The target was a bacterial phosphoesterase: MRIGIISDTHGLLRPEAVERLAGVQHIIHAGDIGRPDVISELRRIAPVTAVRGNIDRDEWAAGYPQTELVKLGDRFFYVLHNIAELDLDPVAAGIDVVVSGHSHQPKIETVDGVVYLNPGSAGPRRFSLPIALATLDLGGKALRPCIVSLDSRSL

The starting binder was a nanobody, numbered sequentially along its chain: QVQLVESGGGSVQAGGSLRLSCAASGRYFRSRAMAWFRQAPGKERENVAVIEGYDGSAYYAESVKGRFTISRDNAKNTVYLQMNSLKPEDTAVYYCAAVGGYAEDYDLASEYDYWGQGTQVTVSS

Modelled complex:
Amino acid sequence: MRIGIISDTHGLLRPEAVERLAGVQHIIHAGDIGRPDVISELRRIAPVTAVRGNIDRDEWAAGYPQTELVKLGDRFFYVLHNIAELDLDPVAAGIDVVVSGHSHQPKIETVDGVVYLNPGSAGPRRFSLPIALATLDLGGKALRPCIVSLDSRSL
Amino acid sequence: QVQLVESGGGSVQAGGSLRLSCAASGRYFRSRAMAWFRQAPGKERENVAVIEGYDGSAYYAESVKGRFTISRDNAKNTVYLQMNSLKPEDTAVYYCAAVGGYAEDYDLASEYDYWGQGTQVTVSS
């Protein structure tokens, strides 16, 4: 089972992101969606779990929670936009993966058996900051997260 | 319709500071990404700093990182550029710009729909 993980689209769904998410069985959006059309387009690829980010304030966003717990395969995923707002102990709660966004910096870190994953921002270019998403393979004994660069410059 | 008016330009000696202001009129200022560009004589207009709407996340060109600070005051519909440790190579006309909808690349001037008239900054050695 392969999971797509995307964040901070800010209303832009890049064609490169759609291409790199082709064939995933589930998509997690870690917030700062920007427009409802982003989620509609992602749902054409796979089922989507999404949370609100800081910019998701209009009425269309009221249907998205601030946090979400989802079981994918035999693994529990806790999703929130800003990791600084984490108010539980993932180990004690039986969480395998904590997914967050907000910082726009891709990061994978394992602490006490819990994978902390930030896919970076898949949204607008911001100078030299990376443009990325992530994938995570559930098909083995170990989780296999991977940062996928979307940074393709034509100038 | 959005109108942007820059102010605060002038002449300063190297190592000095200036603060630019950009007063915005029109709707949706709070949600709008705003930027400062500059154009030196004989050069292309270049992006200096970007500030996103809502939470005000800020990003900078490498040439000004650590010296310039972009900020916004949503109550006053105003964007600022605090310029510290100014160098002669910072001499340019500085423009305030706003995104009309959404942008794919904040670095590119073609992504911005609204522009001010510019304010001159001159840094003497």

Every structure and every change in binding here was predicted by computer, and none was measured in the lab.

## Candidate 1: Two CDR2 tyrosines

In this binder, Y54->F with Y59->F did not appreciably alter predicted binding. Each mutation removed a hydroxyl and kept the ring. F54 still lay against target I55 and now also met R57. F59 gave up hydrogen bonds to target H104 and R126, but stayed against R126, F127 and L129. So the rings seemed sufficient at this stage. Our template, meaning the best design so far, remained the starting nanobody.

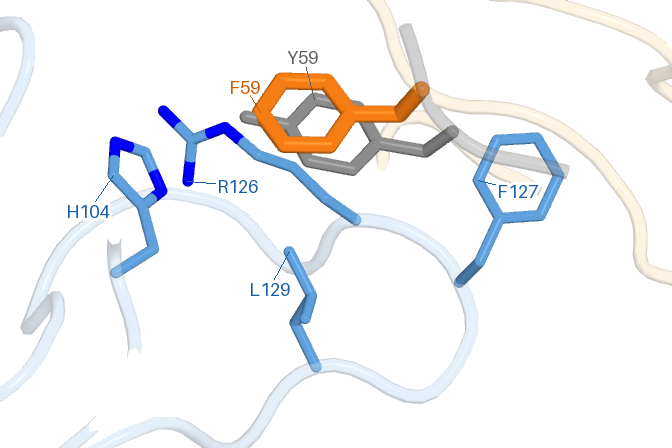
Binder Y59->F, with the old side chain in gray, the new one in orange, and target H104, R126, F127 and L129 in blue. Throughout, dashed lines are the polar contacts of just the one model drawn; only those that persist from model to model count as bonds in the text.

## Candidate 2: An arginine in CDR1

For R32->Y, the computed call was no real difference. Neither side chain made lasting contact with the target. Elsewhere, binder Y59 lost its hydrogen bond to target R126, another hint that this bond was dispensable. The template stayed as it was.

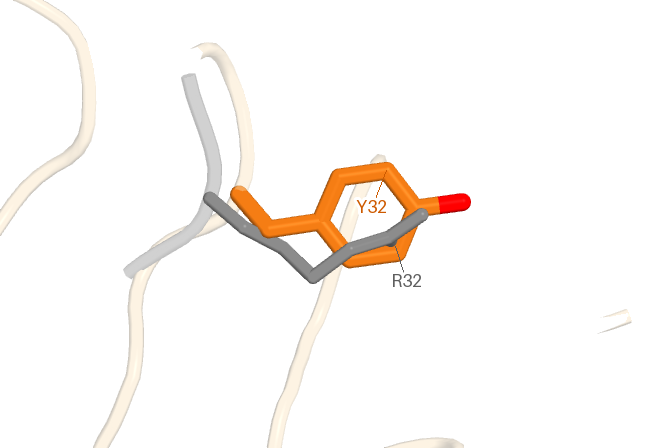
Binder R32->Y, with no target residue near enough to be drawn.

## Candidate 3: Alanine at 107

With D107->A applied in CDR3, binding was predicted to be maintained. The aspartate had touched target F127 and hydrogen-bonded to its backbone. Alanine kept the touch without the bond, and binder framework residue A61 lost contact with F127. A small side chain was apparently tolerated, but the mutation was not carried forward.

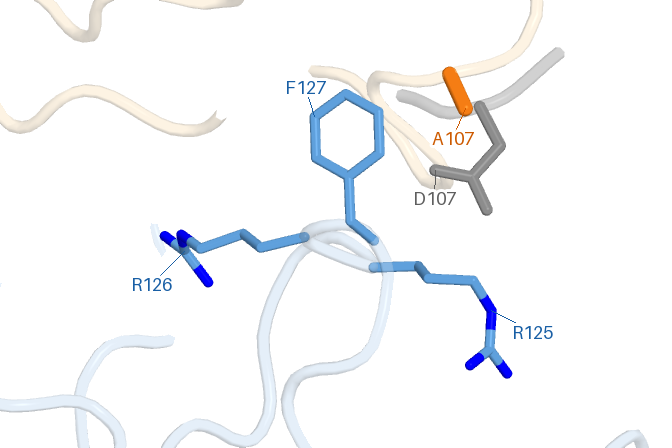
Binder D107->A beside target R125, R126 and F127.

## Candidate 4: Tryptophan at 105

Modelled affinity after D105->W stood far below that of the template. This CDR3 aspartate had rested against target R125 and formed a salt bridge with it. Tryptophan removed the negative charge and added a great deal of bulk, and either could have been responsible. The binder could not be placed reliably, so we had no new contacts to inspect.

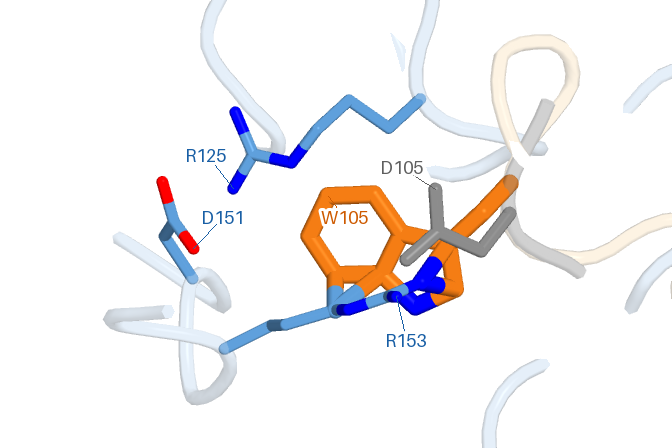
Binder D105->W with target R125, D151 and R153.

## Candidate 5: Positions 59 and 105

Y59->Q with D105->Y amounted to a large downgrade in predicted binding. Again, no trustworthy complex emerged. Glutamine removed the ring that had covered target R126, F127 and L129, while tyrosine put a bulky, neutral group where an acid had paired with target R125. The second change echoed the tryptophan result, though we could not divide the blame.

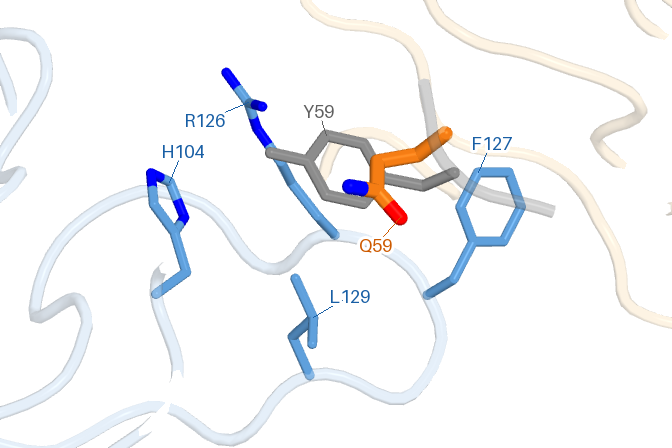
Binder Y59->Q among target H104, R126, F127 and L129.

## Candidate 6: Positions 59 and 103

In this nanobody, Y59->D with A103->M reduced computed binding. Aspartate offered a small, charged group in place of the broad ring against target F127 and L129. In CDR3, A103 had only grazed target L12 and P124, and methionine may have needed more room. Both explanations were inferences, since the binder's placement was uncertain. The starting design was still the template.

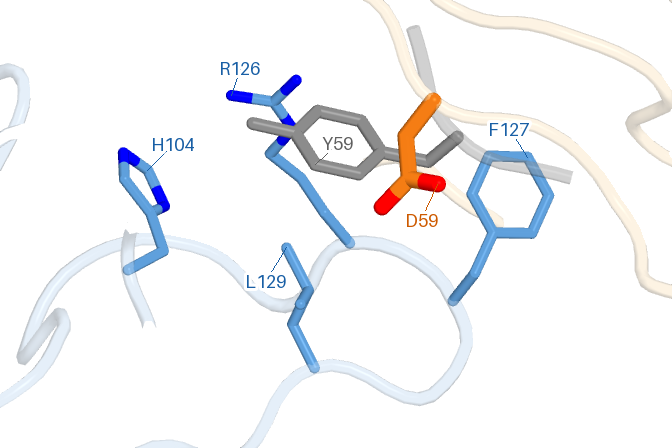
Binder Y59->D with target H104, R126, F127 and L129.

## Candidate 7: Two aspartates

For D55->R with D107->N, the predicted verdict was about the same. In CDR2, D55 had sat near target D32, negative beside negative. Arginine instead sat near target R57, apparently trading one repulsion for another. N107 preserved both the packing and the backbone hydrogen bond with target F127. The pair was not adopted.

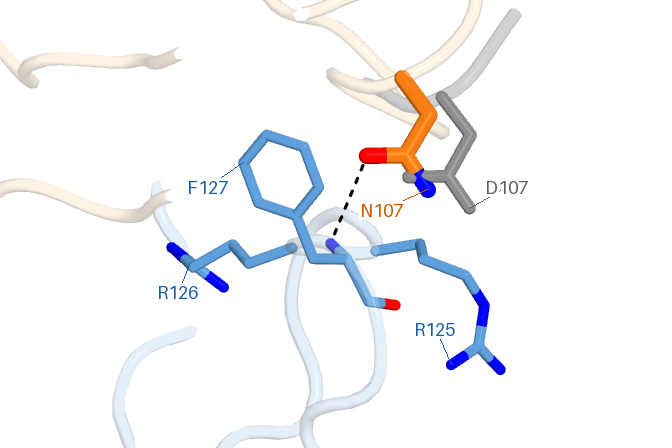
Binder D107->N next to target R125, R126 and F127.

## Candidate 8: Positions 57 and 101

With S57->A and G101->P applied, binding was expected to be enhanced. Position 57, in CDR2, had no persistent target contact before or after. In CDR3, G101 had none either, but P101 made a backbone hydrogen bond to target R35. Proline restricts a backbone that glycine leaves flexible, so it may have steadied the loop, although neither mutation was tested alone. Binder Y59 lost its bond to target R126. This candidate became the template.

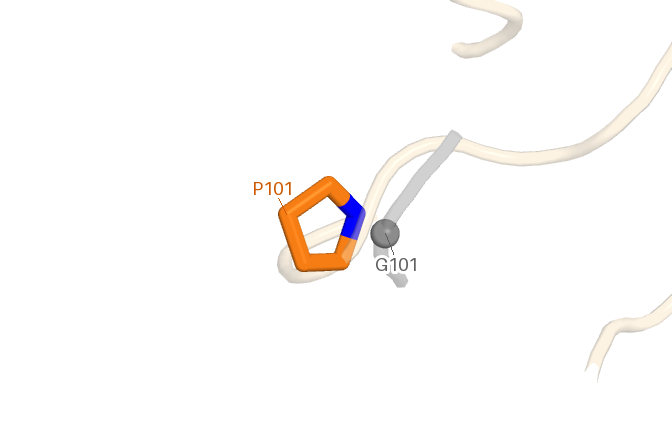
Binder G101->P, with no target residue within drawing range.

## Candidate 9: Isoleucine at 54

Predicted affinity after Y54->I fell below that of the new template. There, Y54 lay against target I55 and R57 and hydrogen-bonded to D58. Isoleucine retained only the I55 contact, presumably because it lacked both the ring's reach and the hydroxyl. Tyrosine stayed.

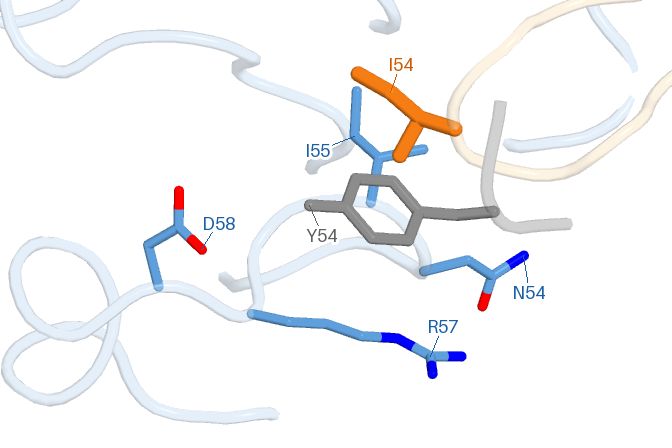
Binder Y54->I facing target N54, I55, R57 and D58.

## Candidate 10: Isoleucine at 107

D107->I came out as a severe downgrade to modelled binding. No dependable arrangement of the complex was found. Isoleucine's side chain could not hydrogen-bond to the backbone of target F127, but remember that alanine could not either, and it was tolerated on the earlier template. The likelier problem was therefore isoleucine's branched, greasy bulk.

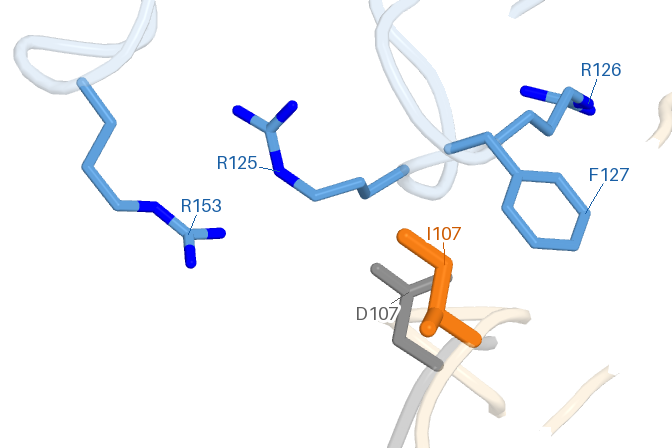
Binder D107->I with target R125, R126, F127 and R153.

## Candidate 11: Asparagine at 107

In this binder, D107->N boosted predicted binding. Asparagine kept aspartate's shape without its charge, and made the same packing contact and backbone hydrogen bond with target F127, so the contacts did not explain the gain. Earlier, alongside D55->R, this mutation had made no difference. Either that partner masked it or the changed template mattered. N107 joined the template.

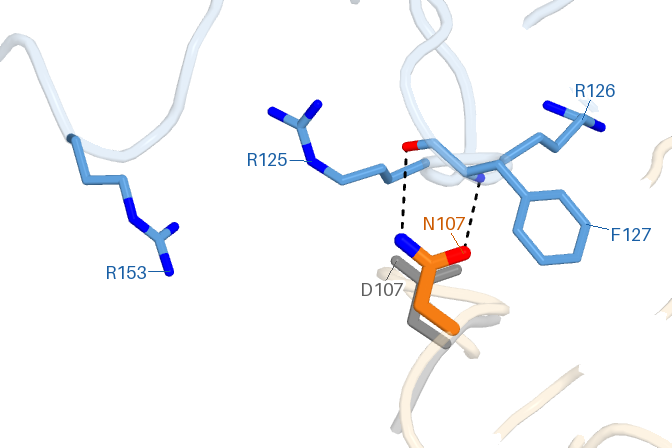
Binder D107->N beside target R125, R126, F127 and R153.

## Candidate 12: Position 54 with N107 present

For Y54->I on this template, the computed call was worse. Contact with target R57 and the hydrogen bond to D58 disappeared again, leaving I55. The effects also spread along CDR2: binder E52 came away from target H10, and binder D55 approached the like-charged target D32. The mutation was dropped.

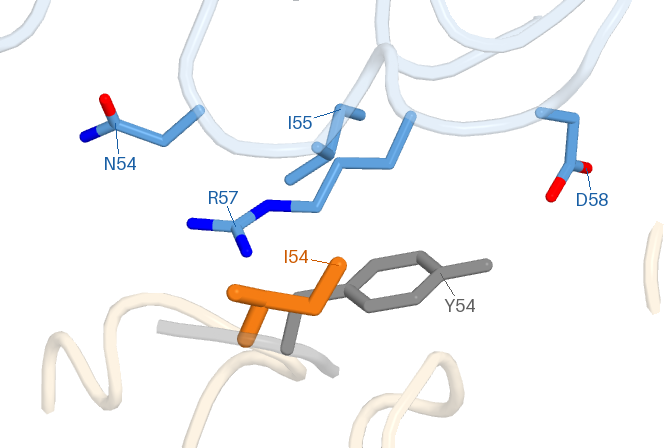
Binder Y54->I near target N54, I55, R57 and D58.

## Candidate 13: Positions 31 and 52

Expected affinity after S31->D and E52->D stood above that of the template. Position 31, in CDR1, held no steady contact in either form. In CDR2, D52 touched target H10 and formed a salt bridge with R126, just as glutamate had. The shorter acid may have fitted more comfortably, but the contacts did not show why the pair helped or which mutation mattered. Both were carried forward.

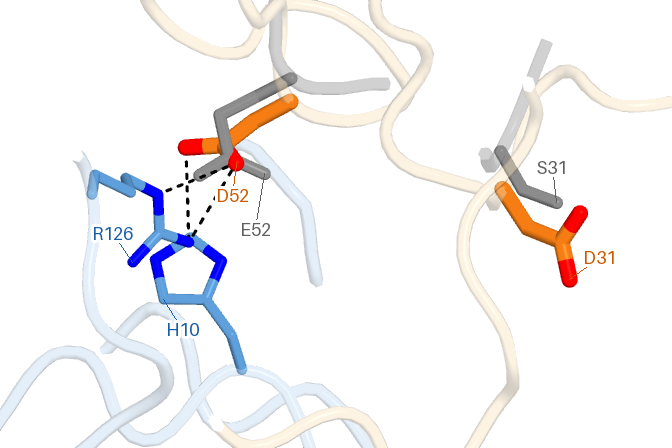
Binder E52->D and S31->D, with target H10 and R126.

## Candidate 14: Position 54 with D31 and D52 present

Y54->I was once more a downgrade to predicted binding. Where tyrosine had engaged target I55, R57 and D58, isoleucine merely brushed N54, I55 and R57. Binder D31 also ended up near target D58, a potentially repulsive pairing. The template kept its tyrosine.

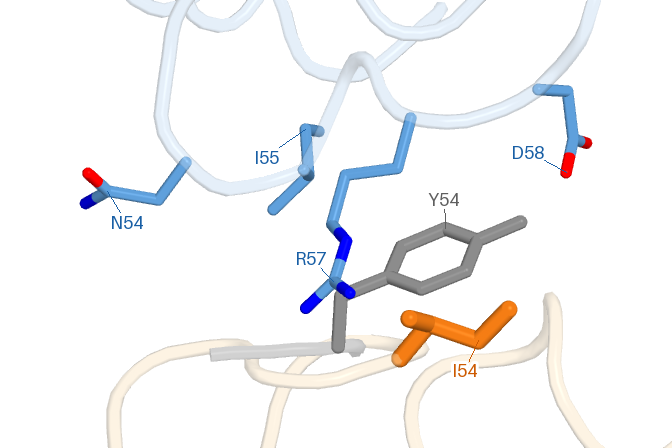
Binder Y54->I alongside target N54, I55, R57 and D58.

## Candidate 15: Two acids exchanged

In this design, D52->E with E111->D reduced modelled binding. Glutamate at 52 kept the salt bridge to target R126 but lost contact with H10, and binder Y54 lost its hydrogen bond to target D58. Position 111, in CDR3, had no stable target contact either way. Together with candidate 13, this suggested a preference for the shorter acid at 52, although that change was never isolated. Neither mutation was kept.

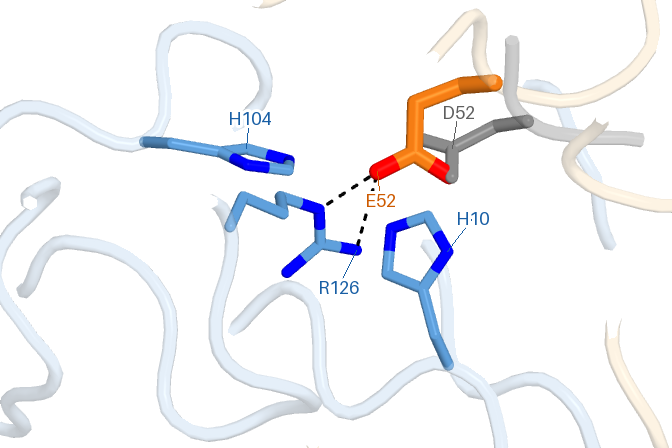
Binder D52->E with target H10, H104 and R126.

## The design and its interface

The best design overall was candidate 13, carrying S31->D, E52->D, S57->A, G101->P and D107->N. Its predicted binding was far better than the starting nanobody's, and its interface was modelled with confidence.

Its sequence was: QVQLVESGGGSVQAGGSLRLSCAASGRYFRDRAMAWFRQAPGKERENVAVIDGYDGAAYYAESVKGRFTISRDNAKNTVYLQMNSLKPEDTAVYYCAAVGPYAEDYNLASEYDYWGQGTQVTVSS

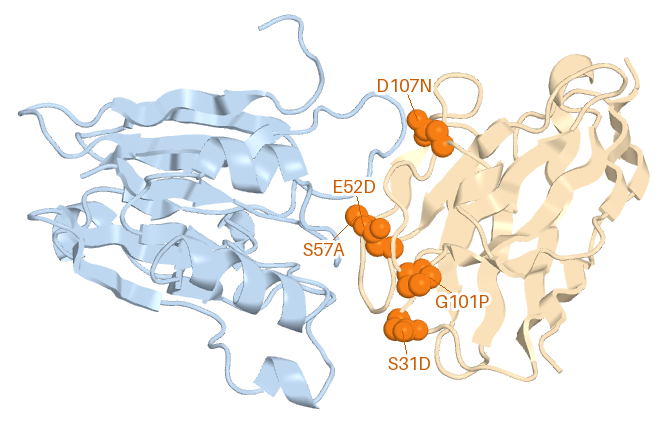
The whole final complex, with the target in pale blue, the binder in pale orange, and side chains that differ from the start as orange spheres.

So what did this target want? The predictions favored a binder wrapped around the target loop from P124 to L129. Binder N47, V50, Y59, A61 and N107 surrounded target F127, while binder E104 and Y106 held target R125 backbone to backbone. Elsewhere, binder R30 paired with target D58, and binder Y102 lay against target R35.

For side chains, the predictions favored aromatic rings at binder positions 54 and 59, an acid at 52 facing target R126, probably aspartate, and a small residue at 107, with asparagine the best tried. They favored keeping binder D105 against target R125, although that salt bridge was absent from the final model. They also favored binder P101 together with A57, even though the proline's hydrogen bond did not persist.

They disfavored isoleucine at binder positions 54 and 107, and large aromatics at 105. Replacing the ring at 59 with a smaller polar group also looked risky, though that evidence came only from paired mutations.